Engineer: The binder covers a patch of helices and neighbouring loops on a DinB-like domain-containing protein from Bacillaceae, a surface that mixes histidines, charged residues and hydrophobic side chains.

The target sequence is: MPITKEELLKHNRHVSLWVHSLNELSEEKWRKPIAENKWTVAEIISHLSAWDLYIIEHRLAIENEDFPISPIVEKFNTTAAEYARNHSKETILNEFAVNRQKLIECIENIDVQKLQTPFYRNLTILQYLGGFIEHDLHHQKQILDVI

The starting design, a minibinder of 94 residues, is: MKPAIIHGFDDDDDDFVQFIVENNDGTVTTFSFVPKDEKEFEEAFNKVFEYAKKKSGDENFSKKDQLAYLLEIAEEQGNTKLYKRFLKLYEKAQ

In silico complex, binder last:
């Protein structure tokens, strides 16, 4: 289903506010795996933050050229999880807030003429970014189920 | 039209997978799943494949051809876990 710029912005702003509310989580719950052998809340937030930054710097900053070669997903995700294990809740939540705000600003500044042009494999930029809504909601549900 | 994967493959045990089907009219339809095992992954792929086949209007719309394309995408995305899952399905396909 096509998503509007306004709907995409509304989603991203809501997620940012919700993640901010995790400041009130105890360290025990912040470091609690969502299930046996799964990421902790901290690792999930770091994962989302790392991908936001990657998308901004390597996909949104490169206009209409060949889509850059992706990192090896498993290694990228492992690095983000390791980062979370080595940094404070305050650091991780602040970085998420900065990165998601940059993404929101990128969306706000999308040129109207570019809204209907292919961005990735015939997807428009809104269709591409809209694909991450379900990813955000998936991880939000994982966290909400354990806190 | 061929299904494509944008992103959404998470770590080892809690896979988020997203399929994007490009319809003949240039619109896209997105399918998101969290398959808990290989059986659910295959069921998810089959659901998307049947949708794409119906939209193509081509009775010769080949599961093996779609999986070959998805293998290319998984490799391009550096997603070895997803690549292995599609490879298993590719090897089963006629």
């Amino acid at each position: 289903m096509p998503i509007t710029k306004e709907e995409l912005l509304k989603h991203n702003r809501h997620v940012s506010l919700w993640v901010h509310s995790l400041n009130e989580l105890s360290e025990e719950k912040w470091r609690k795996p969502i299930a046996e052998n799964k990421w902790t809340v901290a690792e999930i937030i770091s994962h989302l933050s790392a991908w936001d930054l990657y998308i901004i710097e390597h996909r949104l900053a490169i206009e209409n050229e060949d889509f850059p070669i992706s990192p090896i997903v498993e290694k990228f995700n492992t690095t983000a999880a390791e980062y979370a294990r080595n940094h404070s809740k305050e650091t991780i939540l602040n970085e998420f807030a900065v990165n998601r705000q940059k993404l929101i600003e990128c969306i706000e500044n999308i040129d109207v003429q570019k809204l209907q042009t292919p961005f990735y494999r015939n997807l428009t930029i809104l269709q591409y970014l809209g694909g991450f809504i379900e990813h955000d909601l998936h991880h939000q549900k994982q966290i909400l189920d354990v806190i | 039209m061929k299904p494509a994967i944008i992103h959404g493959f998470d770590d080892d045990d809690d896979d988020f997978v997203q399929f994007i089907v490009e319809n003949n009219d240039g619109t896209v339809t997105t399918f998101s799943f969290v398959p808990k095992d290989e059986k659910e992954f295959e069921e998810a792929f089959n659901k998307v494949f049947e949708y794409a086949k119906k939209k193509s209007g081509d009775e010769n719309f080949s599961k093996k051809d779609q999986l070959a394309y998805l293998l290319e995408i998984a490799e391009e995305q550096g997603n070895t876990k997803l690549y292995k899952r599609f490879l298993k399905l590719y090897e089963k396909a006629q």

How is each mutation judged?

Analyst: Each step is compared with the reference, the best design so far. Structures and outcomes alike are computed, not measured, and come from comparing predicted interfaces.

Engineer: What does p.Ser32Leu do, in the binder's second strand?

Analyst: The predicted effect is negative. The serine only grazes target Glu134, whereas leucine packs against it. Binder Asp14 gains a salt bridge to target Lys38, but binder Gln18 loses its hydrogen bond to the backbone of target Gly131. A bulkier, nonpolar group may be a poor neighbour for the glutamate.

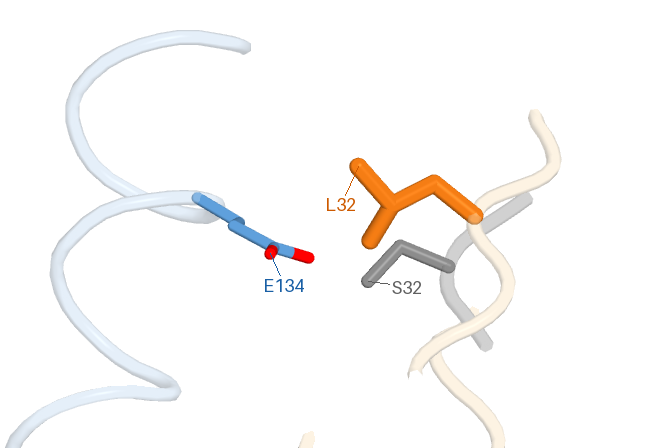
The p.Ser32Leu site, with the old side chain in gray, the new one in orange and target Glu134 in blue. Only one of the repeated predictions is pictured each time, with dashes for its possible hydrogen bonds; a bond that most other predictions lack is treated as absent in the text.

Engineer: And p.Gln18Asn, in the first strand?

Analyst: Predicted affinity is about the same. The shorter amide still bonds to the backbone of target Gly131, though it stops packing there. Elsewhere, gains and losses may offset each other: at target Arg121, for example, a salt bridge from binder Glu72 appears as a hydrogen bond from binder Tyr69 goes. A tie leaves the reference unchanged.

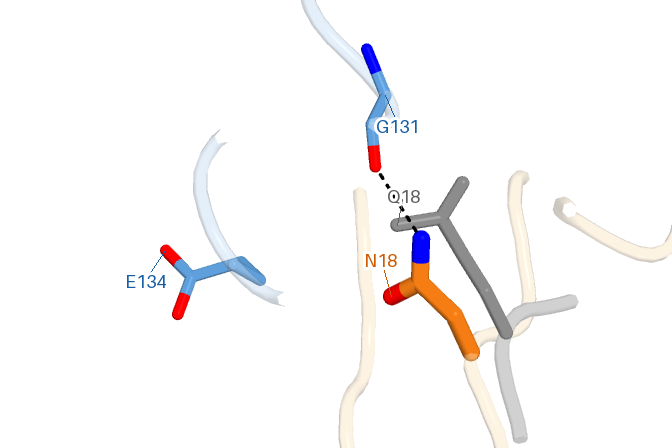
The p.Gln18Asn site with target Gly131 and Glu134.

Engineer: What about removing a charge from the second helix with p.Glu76Gln?

Analyst: The predicted effect is neutral. The salt bridge to target Arg121 disappears, and glutamine only brushes that residue and target Ile69 and Ser70. Meanwhile, binder Phe9 and Asp11 settle against target Phe132 and His135, respectively. The bridge seems either dispensable or compensated.

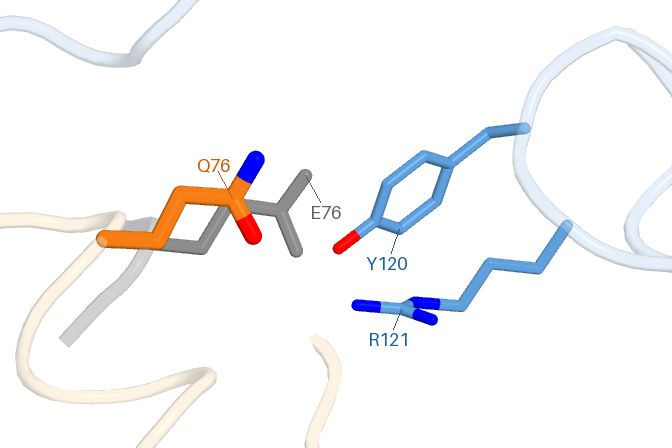
The p.Glu76Gln site with target Tyr120 and Arg121.

Engineer: How does p.His7Ser fare, in the loop before the first strand?

Analyst: It performs much like the reference in silico. Histidine rests on target Phe132, while serine makes no lasting contact. Binder Phe9 now packs against target Trp51 and Phe132, so a neighbouring ring may be filling in.

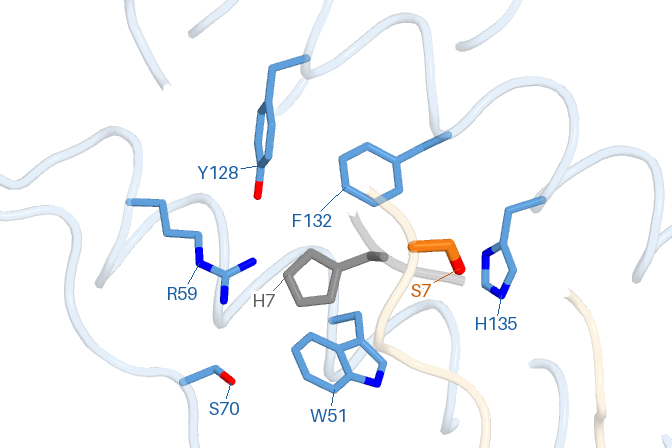
The p.His7Ser site with target residues including Trp51, Tyr128, Phe132 and His135.

Engineer: And a nonpolar ring there, p.His7Phe?

Analyst: By the model, it is about as likely to bind. The new ring does not take over the histidine's contact with target Phe132 or find another stable partner. Binder Phe9 again covers that residue, and the backbone of binder Thr80 loses its hydrogen bond to target Glu74.

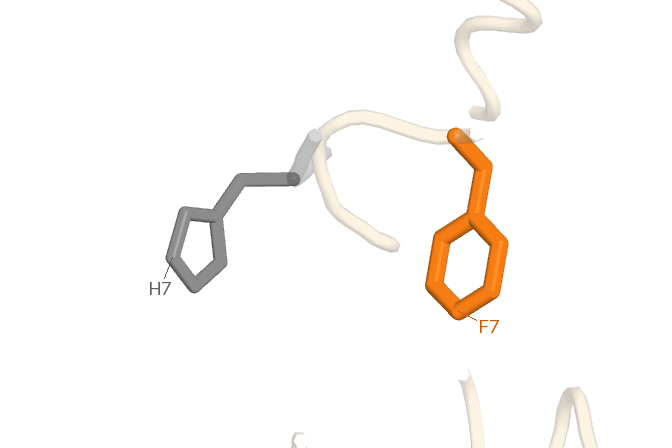
The p.His7Phe site, with the old binder overlaid on the new pose and no target residue near enough to draw.

Engineer: What happens with p.Thr80Ser, in the third helix?

Analyst: Predicted affinity holds steady. Serine keeps a hydroxyl and its hydrogen bond to target Glu74, although the backbone bond to that glutamate goes. Binder Asp14 trades a bond to target Gln142 for packing against target Trp39. The threonine's methyl group appears to matter little.

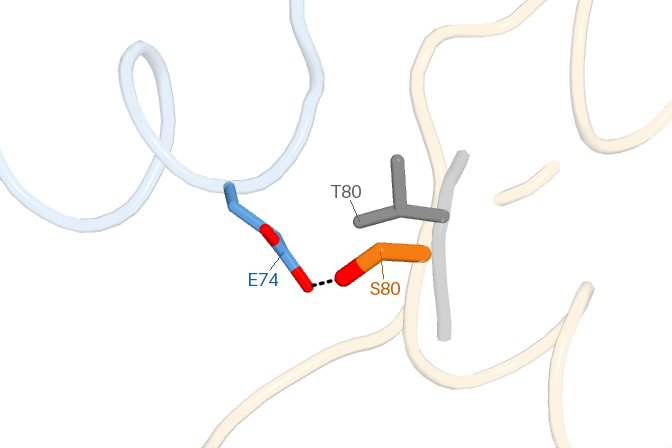
The p.Thr80Ser site with target Glu74.

Engineer: Back in the early loop, what about p.His7Val?

Analyst: It is neither a better nor a poorer predicted binder. Valine has no persistent contact, binder Phe9 takes up target Phe132, and binder Ile73 comes away from target Arg121. With such different replacements tolerated, the histidine's contact looks replaceable.

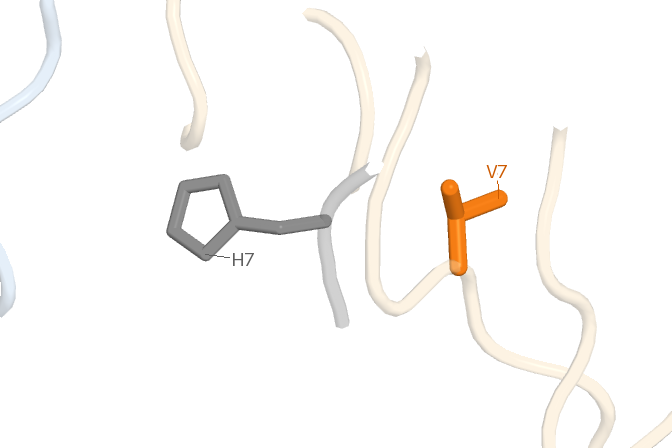
The p.His7Val site, with the old binder superimposed on the new pose and no target residue within drawing range.

Engineer: Further along that loop, what does p.Asp13Glu change?

Analyst: The predicted effect is negligible. Glutamate preserves both the backbone hydrogen bond and the packing with target Lys38, and also reaches target Trp39. Binder Phe9 meets target Phe132 here too. A bond made by the backbone can plausibly survive a longer side chain, and the added packing brings no evident benefit.

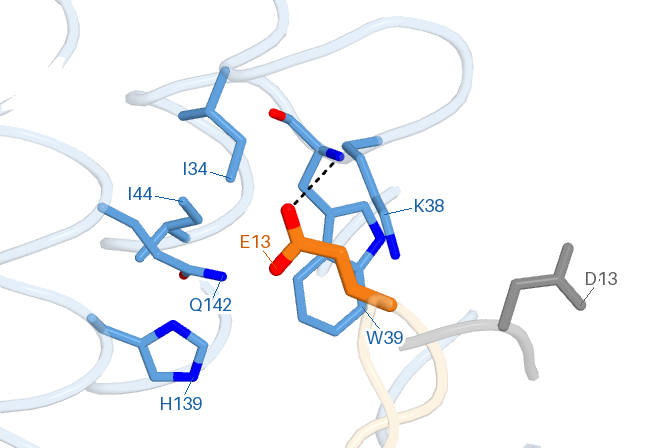
The p.Asp13Glu site, with the old binder overlaid on the new pose and target residues including Lys38 and Trp39.

Engineer: And p.Lys81Arg, in the third helix?

Analyst: It ties with the reference in silico. Both residues are positive, and both bond to target Glu74 through the binder's backbone, which probably explains why the exchange matters so little.

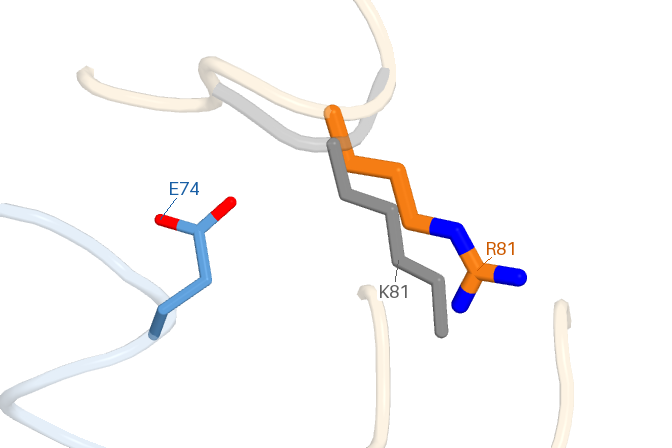
The p.Lys81Arg site with target Glu74.

Engineer: What comes of p.Val28Arg, in the second strand?

Analyst: Predicted affinity decreases. Valine simply lies against target Gln127. Arginine spreads across target Asn122, Leu123 and Gln127, hydrogen bonding to Gln127 and the Asn122 backbone. However, binder Glu22 loses its hold on that asparagine, and binder Tyr69 loses its bond to target Arg121. The long side chain seems to make its contacts at its neighbours' expense.

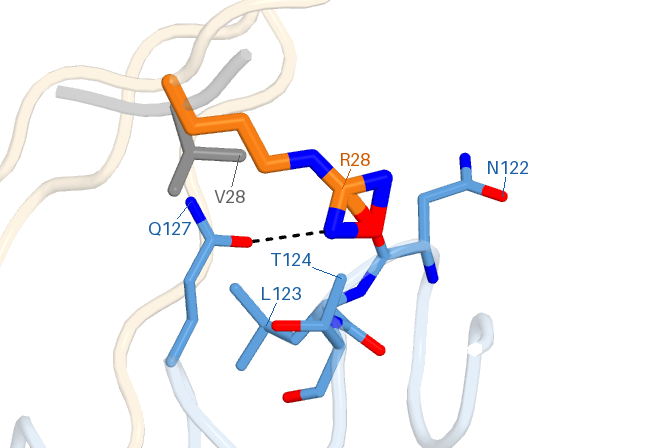
The p.Val28Arg site with target Asn122, Leu123, Thr124 and Gln127.

Engineer: How about p.Ile73Val, in the binder's second helix?

Analyst: Predicted affinity is essentially unchanged. Valine is a carbon smaller but still packs against target Arg121, so either branched side chain appears adequate. Binder Glu76 gains a backbone-to-backbone hydrogen bond with target Ser70. The starting design is still the reference.

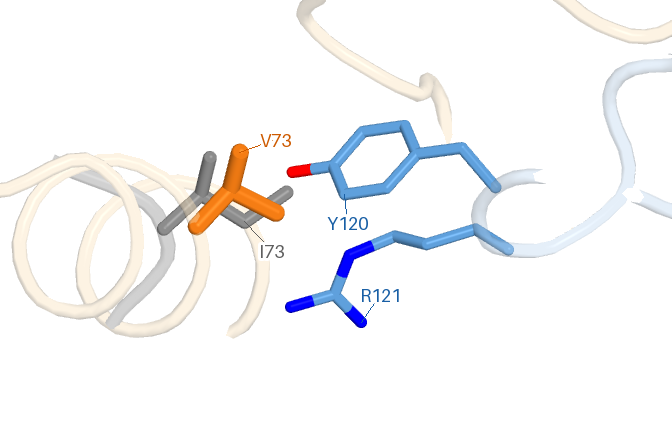
The p.Ile73Val site with target Tyr120 and Arg121.

Engineer: What does p.Asn79His do, in the loop between the second and third helices?

Analyst: It outperforms the reference in silico and is carried forward. Like asparagine, histidine packs against target Val73, so the contact changes lie elsewhere. The backbone of binder Gly26 bonds to target Gln127, binder Glu72 forms a salt bridge with target Arg121, and binder Gln77 rests on target Tyr120. Binder Thr80 and Lys81 give up their backbone bonds to target Glu74. The ring may seat the binder a little differently, though the local contact alone does not explain the gain.

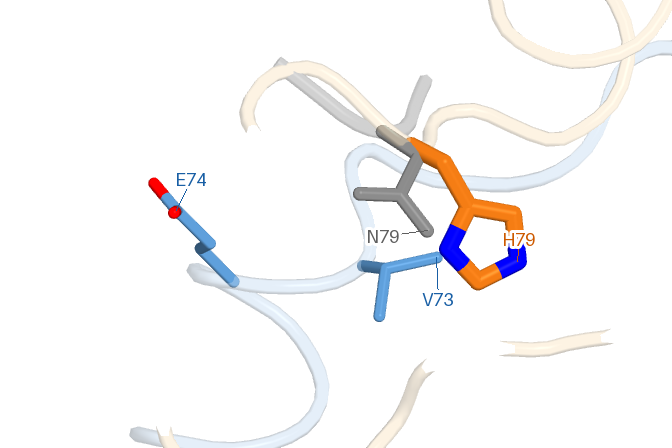
The p.Asn79His site with target Val73 and Glu74.

Engineer: On that new reference, what about p.Phe16Ser, in the loop before the first strand?

Analyst: The design is far less likely to bind, by the model. Phenylalanine lies across target Glu134, His135 and His138, whereas serine scarcely reaches His138. Binder Asp15 also loses a salt bridge with target Lys38. The likely cause is that a small hydroxyl group cannot replace a broad ring covering this face of the target helix.

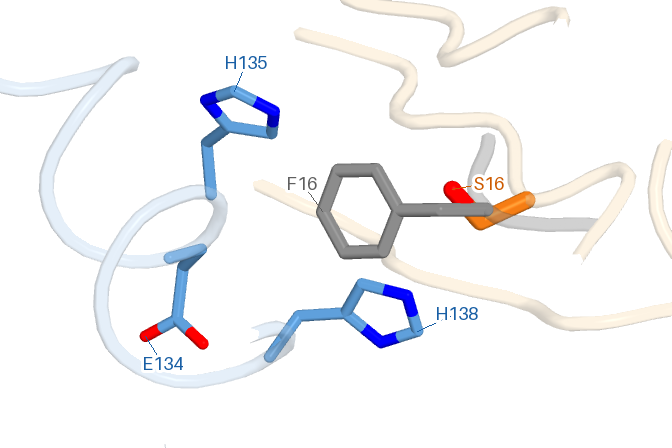
The p.Phe16Ser site with target Glu134, His135 and His138.

Engineer: And p.Val28Leu, back in the second strand?

Analyst: This is a poorer predicted binder. Leucine still packs against target Gln127, but binder Gly26 loses its backbone bond to that residue. Binder Ile20 and Glu22 also stop packing against target Leu123 and Asn122, respectively. Together with the arginine result, this suggests that side chains larger than valine disturb the surrounding fit.

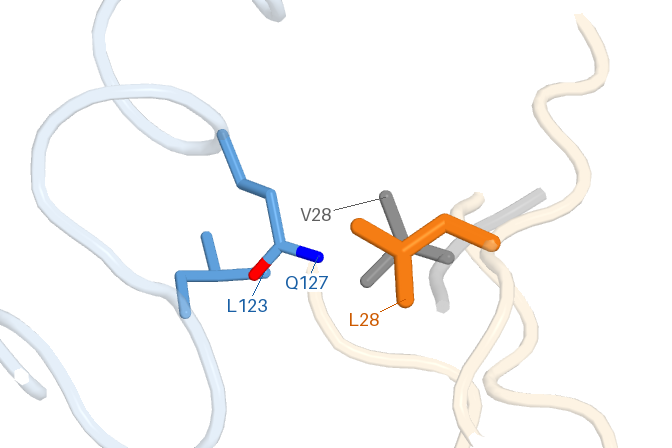
The p.Val28Leu site with target Leu123 and Gln127.

Engineer: What follows from p.Gly78Trp, in the loop after the second helix?

Analyst: It underperforms in silico. Glycine makes a backbone-to-backbone hydrogen bond with target Val73, which tryptophan exchanges for packing against target Ile72. Binder Gln77 gains contact with target Ser70, but binder Tyr69 and Glu72 lose their interactions with target Arg121, and binder Glu76 loses its bond to target Tyr120. Glycine's small size and flexibility probably let the backbones meet while keeping the helix in place.

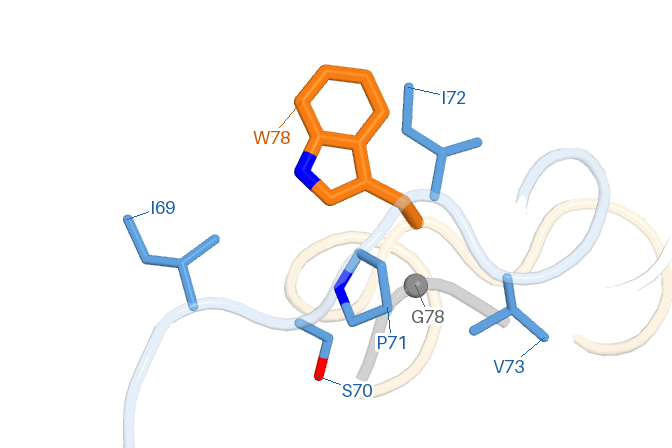
The p.Gly78Trp site with target Ile69, Ser70, Pro71, Ile72 and Val73.

Engineer: Next door, how does p.His79Phe compare?

Analyst: Its predicted effect is negative, so histidine stays. Either ring packs against target Val73. Binder Gln77 gains contact with target Phe67, while binder Asp15 loses its salt bridge to target Lys38. Histidine's polarity or smaller size may suit the site, but the contacts give no clear explanation.

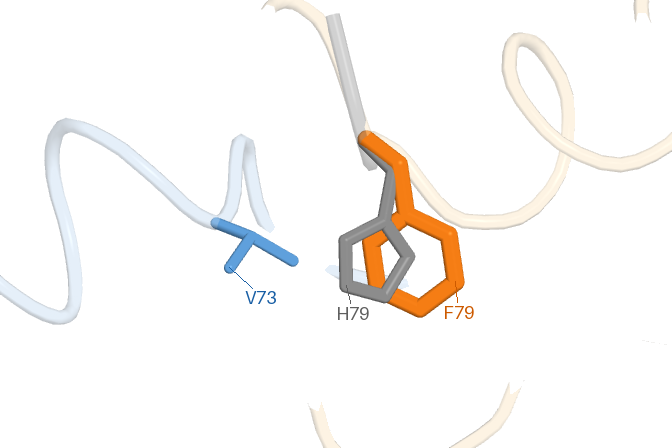
The p.His79Phe site with target Val73.

Engineer: What about p.Thr30His, in the second strand?

Analyst: It comes out level with the reference in silico. Threonine only skims target Glu134. Histidine also approaches target Gln127, Gly130 and Gly131, but all these contacts remain glancing, apparently too light to matter.

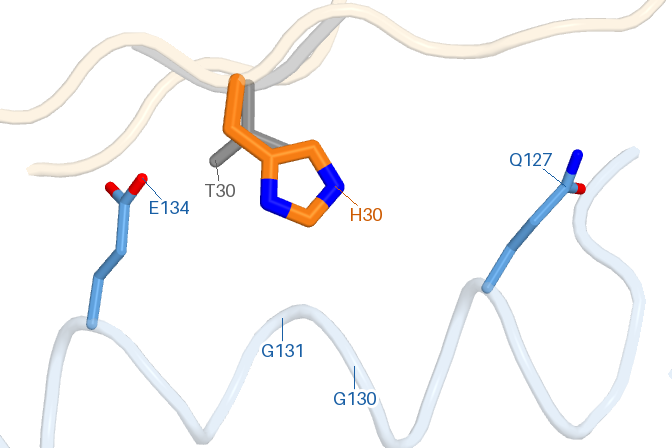
The p.Thr30His site with target Gln127, Gly130, Gly131 and Glu134.

Engineer: And p.Thr30Tyr at the same position?

Analyst: Predicted affinity increases, and this becomes the reference. Where threonine hardly reaches the target, tyrosine packs over target Gly130 and Gly131 and hydrogen bonds to the backbone of target Gln127. Glycines leave a helix surface open, which plausibly suits a flat ring tipped with a hydroxyl. Binder Ile73 loses its packing against target Arg121, and binder Asp15 its salt bridge to target Lys38, so losing that bridge need not make a design worse.

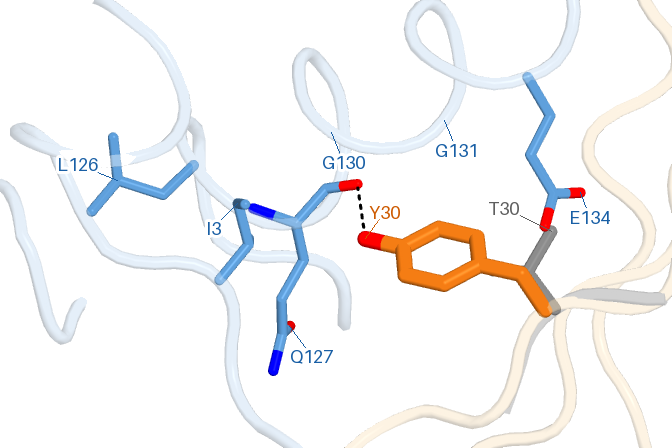
The p.Thr30Tyr site with target residues including Gln127, Gly130, Gly131 and Glu134.

Engineer: Which design is best overall?

Analyst: The one carrying p.Thr30Tyr + p.Asn79His, a far better predicted binder than the starting design, with a confidently modelled interface.

Its sequence is: MKPAIIHGFDDDDDDFVQFIVENNDGTVTYFSFVPKDEKEFEEAFNKVFEYAKKKSGDENFSKKDQLAYLLEIAEEQGHTKLYKRFLKLYEKAQ

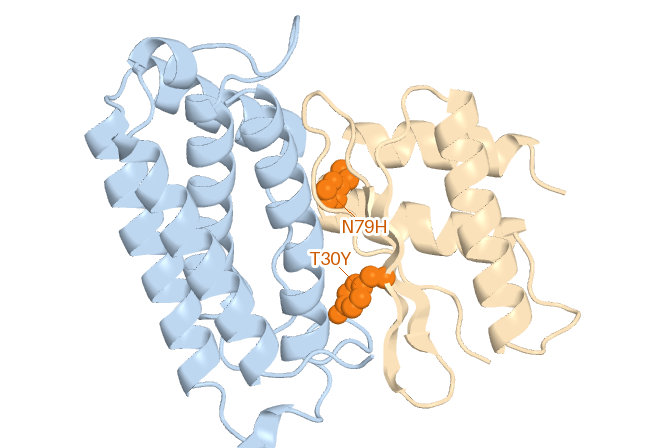
The whole final complex, with the target in pale blue, the binder in pale orange and the side chains from p.Thr30Tyr + p.Asn79His as orange spheres.

Engineer: So what does this target want from a binder?

Analyst: The predictions favor aromatic rings along the target helix bearing Gln127 and His138. Binder Phe16 covers target Glu134, His135 and His138, while binder Tyr30 covers the target's glycine pair and bonds to the nearby backbone. They also favor a compact valine at binder position 28, which leaves binder Ile20 and Glu22 against target Leu123 and Asn122. Beside target Val73, they prefer glycine at binder position 78, and histidine over asparagine or phenylalanine at 79.

Around these sites, the binder's acidic loop and second helix supply modelled polar contacts, including salt bridges to target Arg121. Binder positions 7, 13, 18, 73, 76, 80 and 81 tolerate the replacements tried without benefiting. The predictions argue against shrinking binder Phe16 to serine above all, and against leucine at 32, larger side chains at 28 and tryptophan at 78. They favor added bulk only at particular sites, since a new contact can displace useful ones around it.